Mutational analysis of a minibinder against a fungal pyrimidinone reductase

The target was 2,5-diamino-6-ribosylamino-4(3H)-pyrimidinone 5'-phosphate reductase from Ustilaginales.

Target sequence: MQGSHEVEEQATAFLDRNLRFSSGSKAERPHVTLTFAVSHDGKIAGPGKAQLALSGAESMLMTHTLRTLHDGILVGIGTVLNDNPQLNARLLSQPPTVAQLPRPVVLDSQLRTPSDCKLIRNHTAGVGRQPLILASERASQQRRLELERAGAEVVQVPSLDWQTILKHVHAAGLRRLMVEGGAAVIDSLMQQPQHIDALLVTIAPVTVGPQGFGFSSPLPDVDATDEQAGWSTPSRSKFGKDDVAVWHRHR

Starting binder sequence: SEFEELLKFFNKDFVEDLKILLFFLRQIMKRGDSIGDEFFKLIEQLKEMVEDYQRDNDNVEIELEEKDGKVRIKVEKDGEEVEYFLEDDD

In silico complex, binder last:
Amino acid sequence: MQGSHEVEEQATAFLDRNLRFSSGSKAERPHVTLTFAVSHDGKIAGPGKAQLALSGAESMLMTHTLRTLHDGILVGIGTVLNDNPQLNARLLSQPPTVAQLPRPVVLDSQLRTPSDCKLIRNHTAGVGRQPLILASERASQQRRLELERAGAEVVQVPSLDWQTILKHVHAAGLRRLMVEGGAAVIDSLMQQPQHIDALLVTIAPVTVGPQGFGFSSPLPDVDATDEQAGWSTPSRSKFGKDDVAVWHRHR
Amino acid sequence: SEFEELLKFFNKDFVEDLKILLFFLRQIMKRGDSIGDEFFKLIEQLKEMVEDYQRDNDNVEIELEEKDGKVRIKVEKDGEEVEYFLEDDD
């Protein structure tokens, strides 16, 4: 069994080798890393898109290490409402400073983000970076003022399509965007893979069953020996009981 | 398992952190080290994490006890409860 230091060294080596931040996306949009966990039977959420904690401790340490390599981390409003997440890098042997943390980005068309959520509270307490909330131009001005007063930055955009989202993330100074979820965000981005530079998937040895939520588009084959449908061959590593695979999207 | 039953009481973000902290504690226990600064630092982090969770989730009661290097977590929610004892081979 690996110790925690060895897991972090494995994660650093694996990620440094397999994330290609200098390729293809510098000028007009960020580098996009899409990452999530999936069950052995291909599910990313439970019935009704219920969130699942599929990853083991070792792959979660890899995920926290991954966060330190990005300057933005994006989730949809559903994840905020269901998990009240922190989206930071914690519990590493060398904890990052606040400046080294990714900036939270929330896709929140109707400004449903609670003003007292952990993302906002962490920022006002000086232990997290200021959340960036991307909302519809038609979102309530009163809600915008409430969230800005609570400490978030709200940017209203003409549409929440991926091209517009990535343009505004880039305009905010973010160059390396990690996209985590929830299920609807993951599925939406997988349907438009031209916006993905790297796909990093944790495969947990768990069966969710036929009522679980799967993808509209198939994942690339984890055992591929040839390039398929615009994806590289995968690089793989085992973190605890989980397999982790990384594909690159061809430009 | 008792650990999996414990995890059902919490949201995903807390579960993920708990898995990491308990993984660290298990590593110390496997080395056979006596109780030291590293162990107590992790216990303090776990206590802070529990207190923070209870602040946001007042329908959950969590008891965290450490005695002679042995860790017990007891959780109660909506009349259901689980008691989990940290093992070095979980």

All structures were computer models, and all effects on binding were predicted from them rather than measured.

Binding after K19S+F24M+K30L, all in the binder's second helix, was predicted to be about the same. K19 had hydrogen-bonded to the backbone of target A53 and S55, whereas the short serine only grazed target A57 and M60. M24 kept the phenylalanine's packing on target S4 and L91 but not L61, and L30 largely withdrew from target M1. The contacts did not explain why these losses were tolerated, and the starting design was retained.

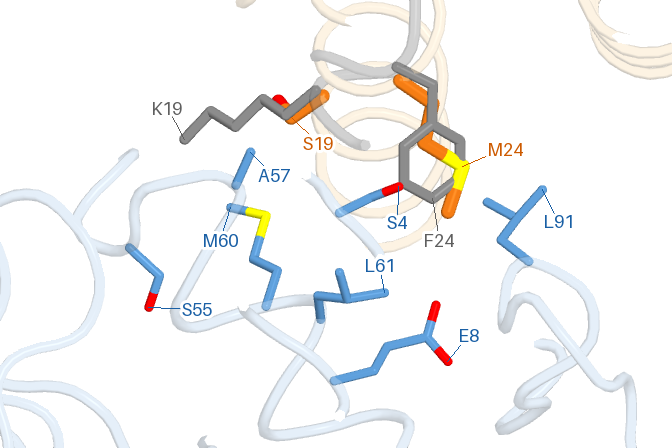
F24M and K19S near target S4, S55 and L61, with old side chains gray, new ones orange and target residues blue. In every panel, a dashed line is a polar contact in that particular model; the discussion ignores those that don't recur across predictions.

After I20Y+F23M, the predicted affinity was far lower. I20 had rested against a hydrophobic patch formed by target M60, L61 and L91. The tyrosine hydrogen-bonded to the backbone of target L91 but left M60, while M23 lost the phenylalanine's contacts with target S4 and L61. A large polar ring may have fitted the patch poorly, although the mutations were not tested separately.

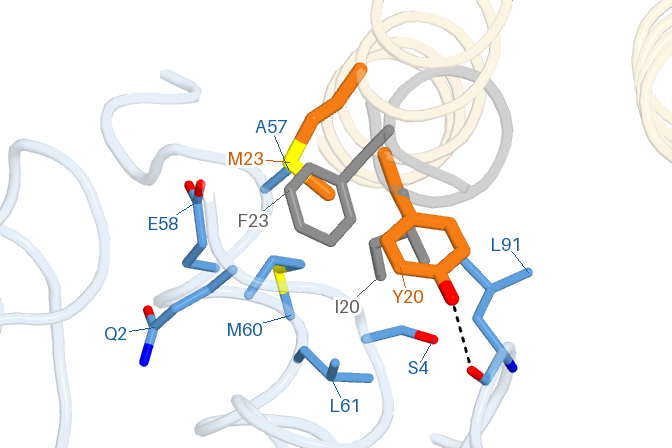
I20Y and F23M with target A57, E58, M60, L61 and L91.

E16K+F23R+F24L, placed in the starting design, shifted predicted binding very unfavorably. Binder E16 had lain against target M60, and both phenylalanines against target S4 and L61. The variant added positive charge and removed aromatic surface, but it could not be placed reliably on the target, so no structural cause could be assigned.

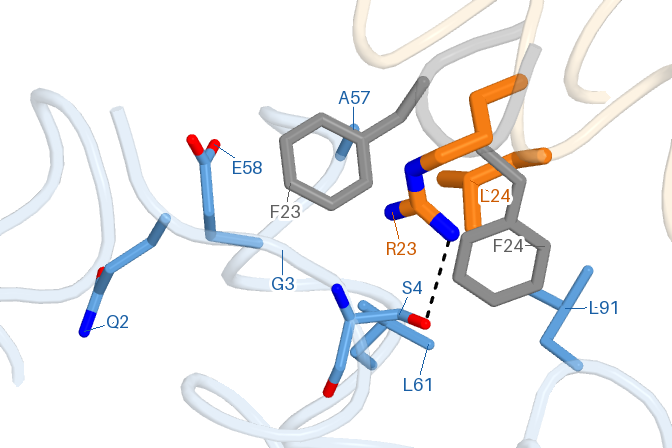
F23R and F24L with target S4, A57, E58, L61 and L91.

E16R+L21I was an affinity-neutral change in the model. Binder positions 16 and 21 still contacted target M60 and L91, respectively, although the arginine lay near the like charge of target R67. The binder shifted, losing contacts with target L52, A53 and D83 and gaining others with G3, V7 and H64. These changes may have offset one another.

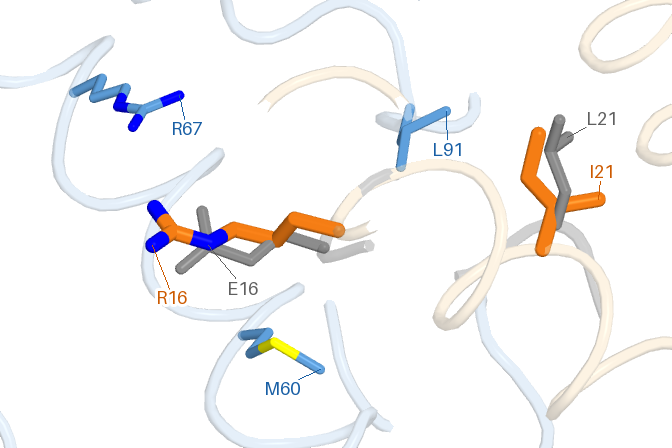
E16R and L21I with target M60, R67 and L91.

The Q27H+D52Y variant was predicted to bind the target less well. H27 touched target G3 instead of M1, and binder K30 also left M1. In the third helix, D52 had formed a salt bridge with target K118; the tyrosine lay against that lysine and hydrogen-bonded to target N122. The new contacts apparently did not compensate for those given up.

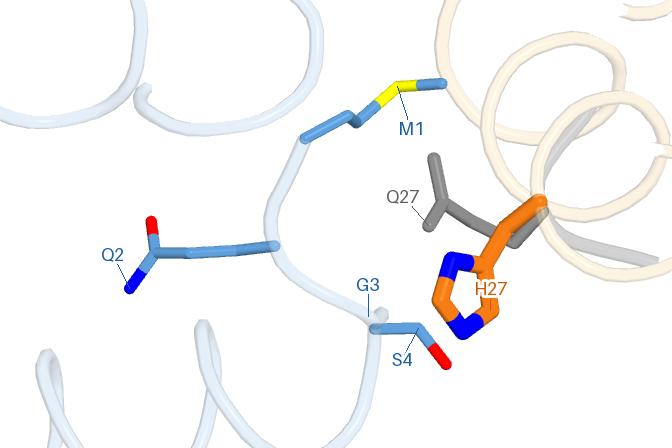
Q27H with target M1, Q2, G3 and S4.

When F23L+F24L was introduced, the modelled complex was about as tight as before. L23 remained against target A57 and E58 and reached M1, while L24 kept only target S4. Binder Q27 and D56 gained hydrogen bonds to target Q2 and N84, respectively. Aromatic rings at positions 23 and 24 therefore appeared dispensable.

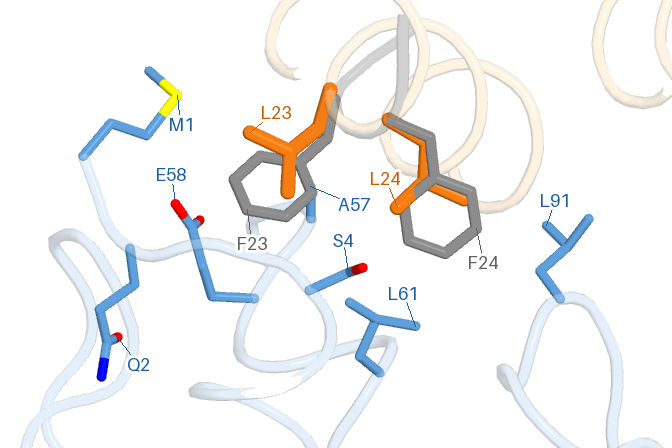
F23L and F24L with target M1, S4, A57, E58, L61 and L91.

Binding after E2I+F9V+F24L was predicted to be stronger. Positions 2 and 9, in the binder's first helix, made no persistent target contact before or after, and L24 kept target S4 while losing L61 and L91. The gains lay elsewhere: binder L7 settled against target L52 and A53, and binder K12 exchanged packing there for a hydrogen bond to the L52 backbone. The mutations may have repositioned the first helix, but none could be credited alone. This variant became the best design so far and the basis for further mutation.

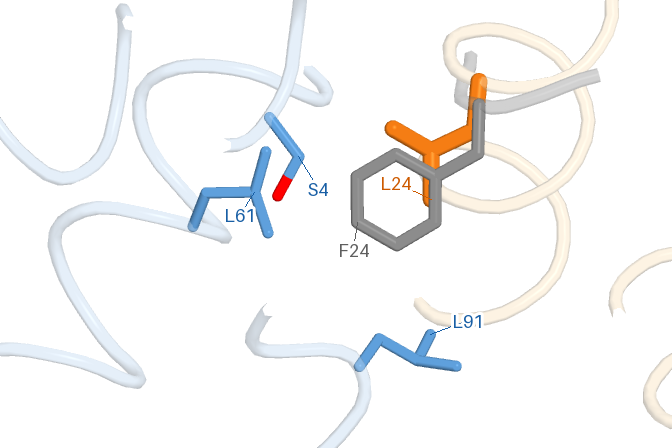
F24L with target S4, L61 and L91.

After L21H+I28L+E38Q, the computed affinity was much lower. The more polar H21 lay against target R90 instead of the hydrophobic L91. Binder positions 28 and 38, previously making little or no contact, reached target L92 through packing and a backbone hydrogen bond, respectively. The binder shifted, and its D13 lost both a salt bridge to target R90 and a hydrogen bond to the backbone of target Q86, which plausibly outweighed the gains.

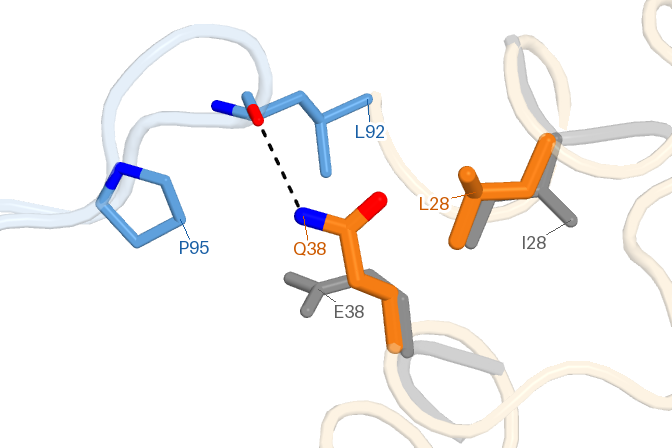
E38Q and I28L with target L92 and P95, the old binder laid onto the new pose.

D17F+I28W, placed in the best design so far, moved predicted binding sharply in the unfavorable direction. Binder D17 had paired with target R90 and touched L91, while I28 had no lasting contact. No dependable model of the complex emerged. Phenylalanine cannot form a salt bridge, which offered one possible cause, but the bulky tryptophan could also have contributed.

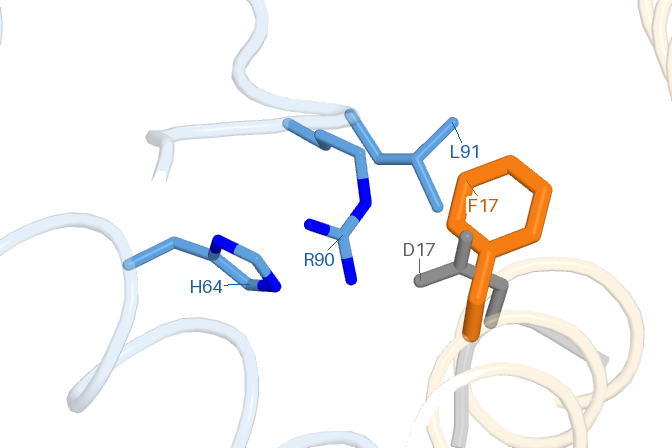
D17F with target H64, R90 and L91, the variant laid onto the earlier design's pose.

L7Q+D13Y+I28W was predicted to be a strongly affinity-reducing change, and its binding position was uncertain. It put a polar side chain where binder L7 had covered target L52 and A53, and removed the D13 carboxylate that had engaged target Q86 and R90. Either loss could have mattered, as could the I28W shared with the preceding variant.

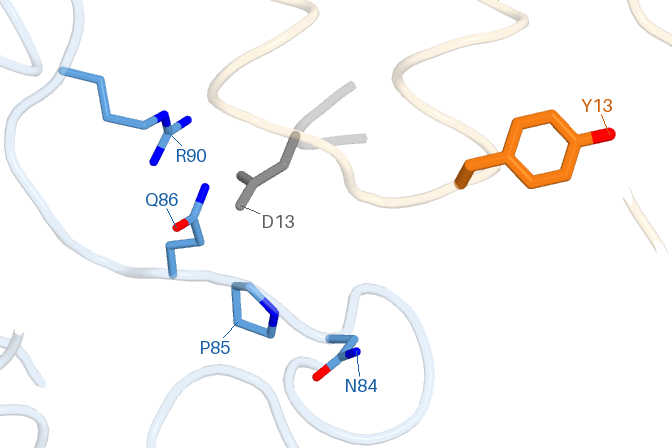
D13Y with target N84, P85, Q86 and R90, the variant laid onto the earlier design's pose.

The D13L+K19P+I20V variant was expected to bind far worse. Again no reliable placement was found. The mutations removed an acidic partner of target R90, eliminated the lysine that bonded to the backbone of target A53 and S55, and shortened the side chain on the hydrophobic patch. Because serine had been tolerated at binder position 19, any harm there more likely came from proline disrupting the helix.

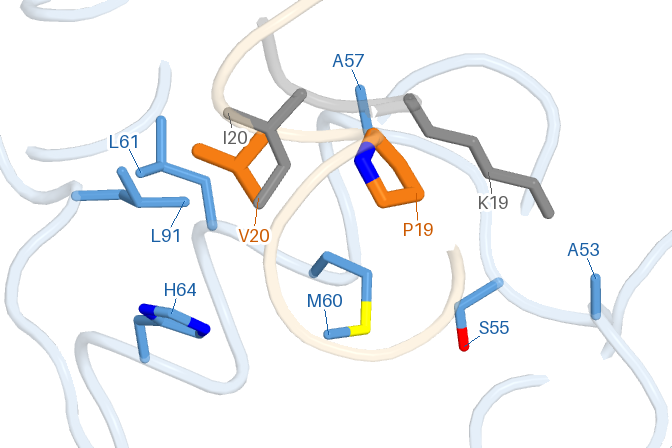
I20V and K19P with target A53, S55, M60, L61 and L91.

When D17Y+K19M was introduced, the predicted complex was much weaker. Y17 lay against target R90 without the aspartate's salt bridge, and M19 lost the lysine's hydrogen bonds, only brushing target A57 and M60. The binder shifted, and its L7 and K12 lost their contacts with target L52. Together with the variant containing D17F, this suggested that an aromatic ring was a poor substitute for the acid at position 17.

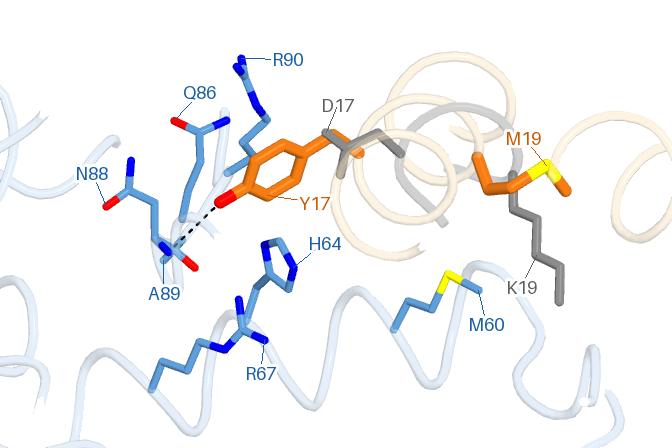
D17Y and K19M with target M60, H64, R67 and R90.

Binding after V15F+R31H+D52E was computed to be far weaker. F15 made fuller contact with target A53 than the valine had, and E52 preserved the salt bridge to target K118. However, H31 lost the arginine's contacts with target M1 and Q2, binder I20 moved from target A57 toward H64, and binder L21 left target L91. The second helix may have been seated less well, though these changes did not clearly account for so large a decline.

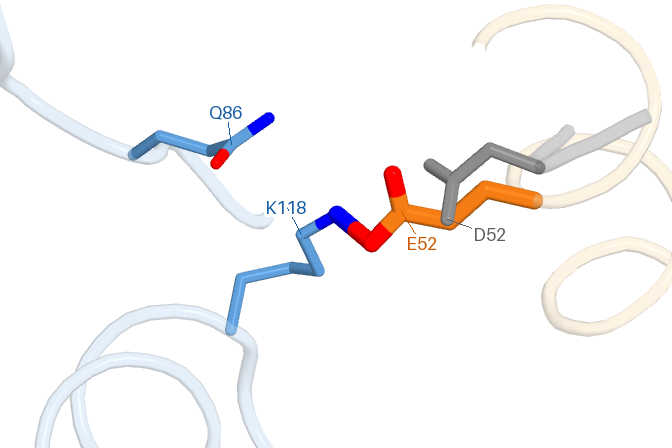
D52E with target Q86 and K118.

After F23R+D56E, the predicted affinity was essentially unchanged. R23 gave up target L61 but stayed against A57 and E58, forming a salt bridge with E58 and a hydrogen bond to the backbone of target Q2. The longer E56 paired with target K118 as well as R121, while binder D52 lost its bridge to K118. Arginine could thus be accommodated at position 23, and seemed unlikely to have been the sole cause of the earlier E16K+F23R+F24L result.

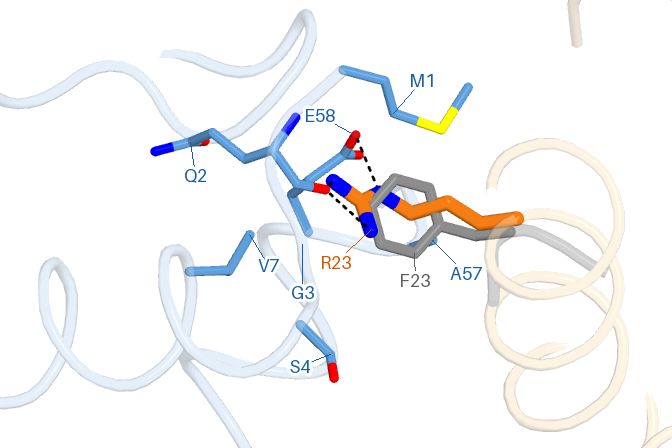
F23R with target M1, Q2, A57 and E58.

E4N+K12R, placed in the best design so far, shifted predicted binding favorably. Binder E4 had made no stable contact, whereas N4 lay against target L52 and hydrogen-bonded to the backbone of A53. R12 retained the lysine's bond to the backbone of target L52, binder L7 gained target Q51, and binder D52 lost its salt bridge to target K118. A neutral amide, able to donate a hydrogen bond, probably suited this loop better than glutamate, although neither mutation was isolated. Both were kept.

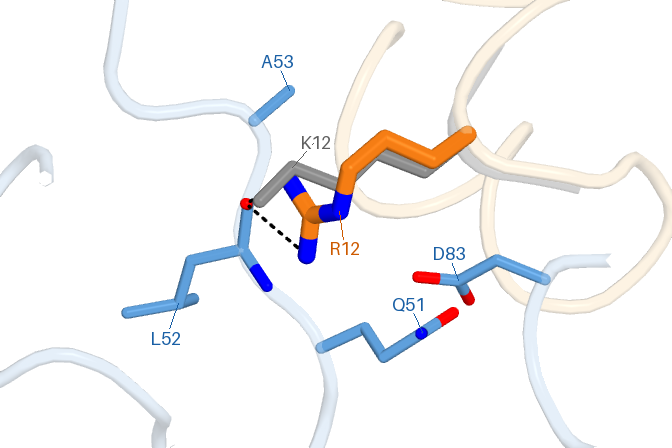
K12R with target Q51, L52, A53 and D83.

This last variant was the best overall. It carried E2I+E4N+F9V+K12R+F24L, had a confidently modelled interface and was predicted to bind far better than the starting design.

Final binder sequence: SIFNELLKVFNRDFVEDLKILLFLLRQIMKRGDSIGDEFFKLIEQLKEMVEDYQRDNDNVEIELEEKDGKVRIKVEKDGEEVEYFLEDDD

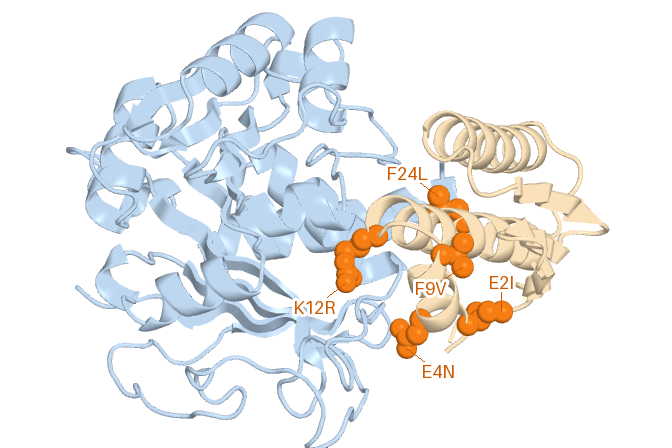
The final complex, with the target pale blue, the binder pale orange and side chains differing from the start shown as orange spheres.

The predictions favored a binder that engaged three parts of this target. At the target's Q51 to S55 loop, where both improvements added contacts, they favored a hydrophobic L7 flanked by hydrogen-bond donors such as N4 and R12. Against target R90, they favored acids at binder positions 13 and 17. On the patch formed by target M60, L61 and L91, they favored aliphatic side chains, with isoleucine at position 20 and leucine or isoleucine at 21. Binder positions 23 and 24 were more permissive, both accepting leucine, and the salt bridge from binder D52 appeared dispensable.

The predictions argued against removing the acids at 13 and 17, placing tyrosine at 20, histidine at 21 or tryptophan at 28, and introducing proline into the second helix. Because every variant combined mutations, these preferences remained inferences about individual positions.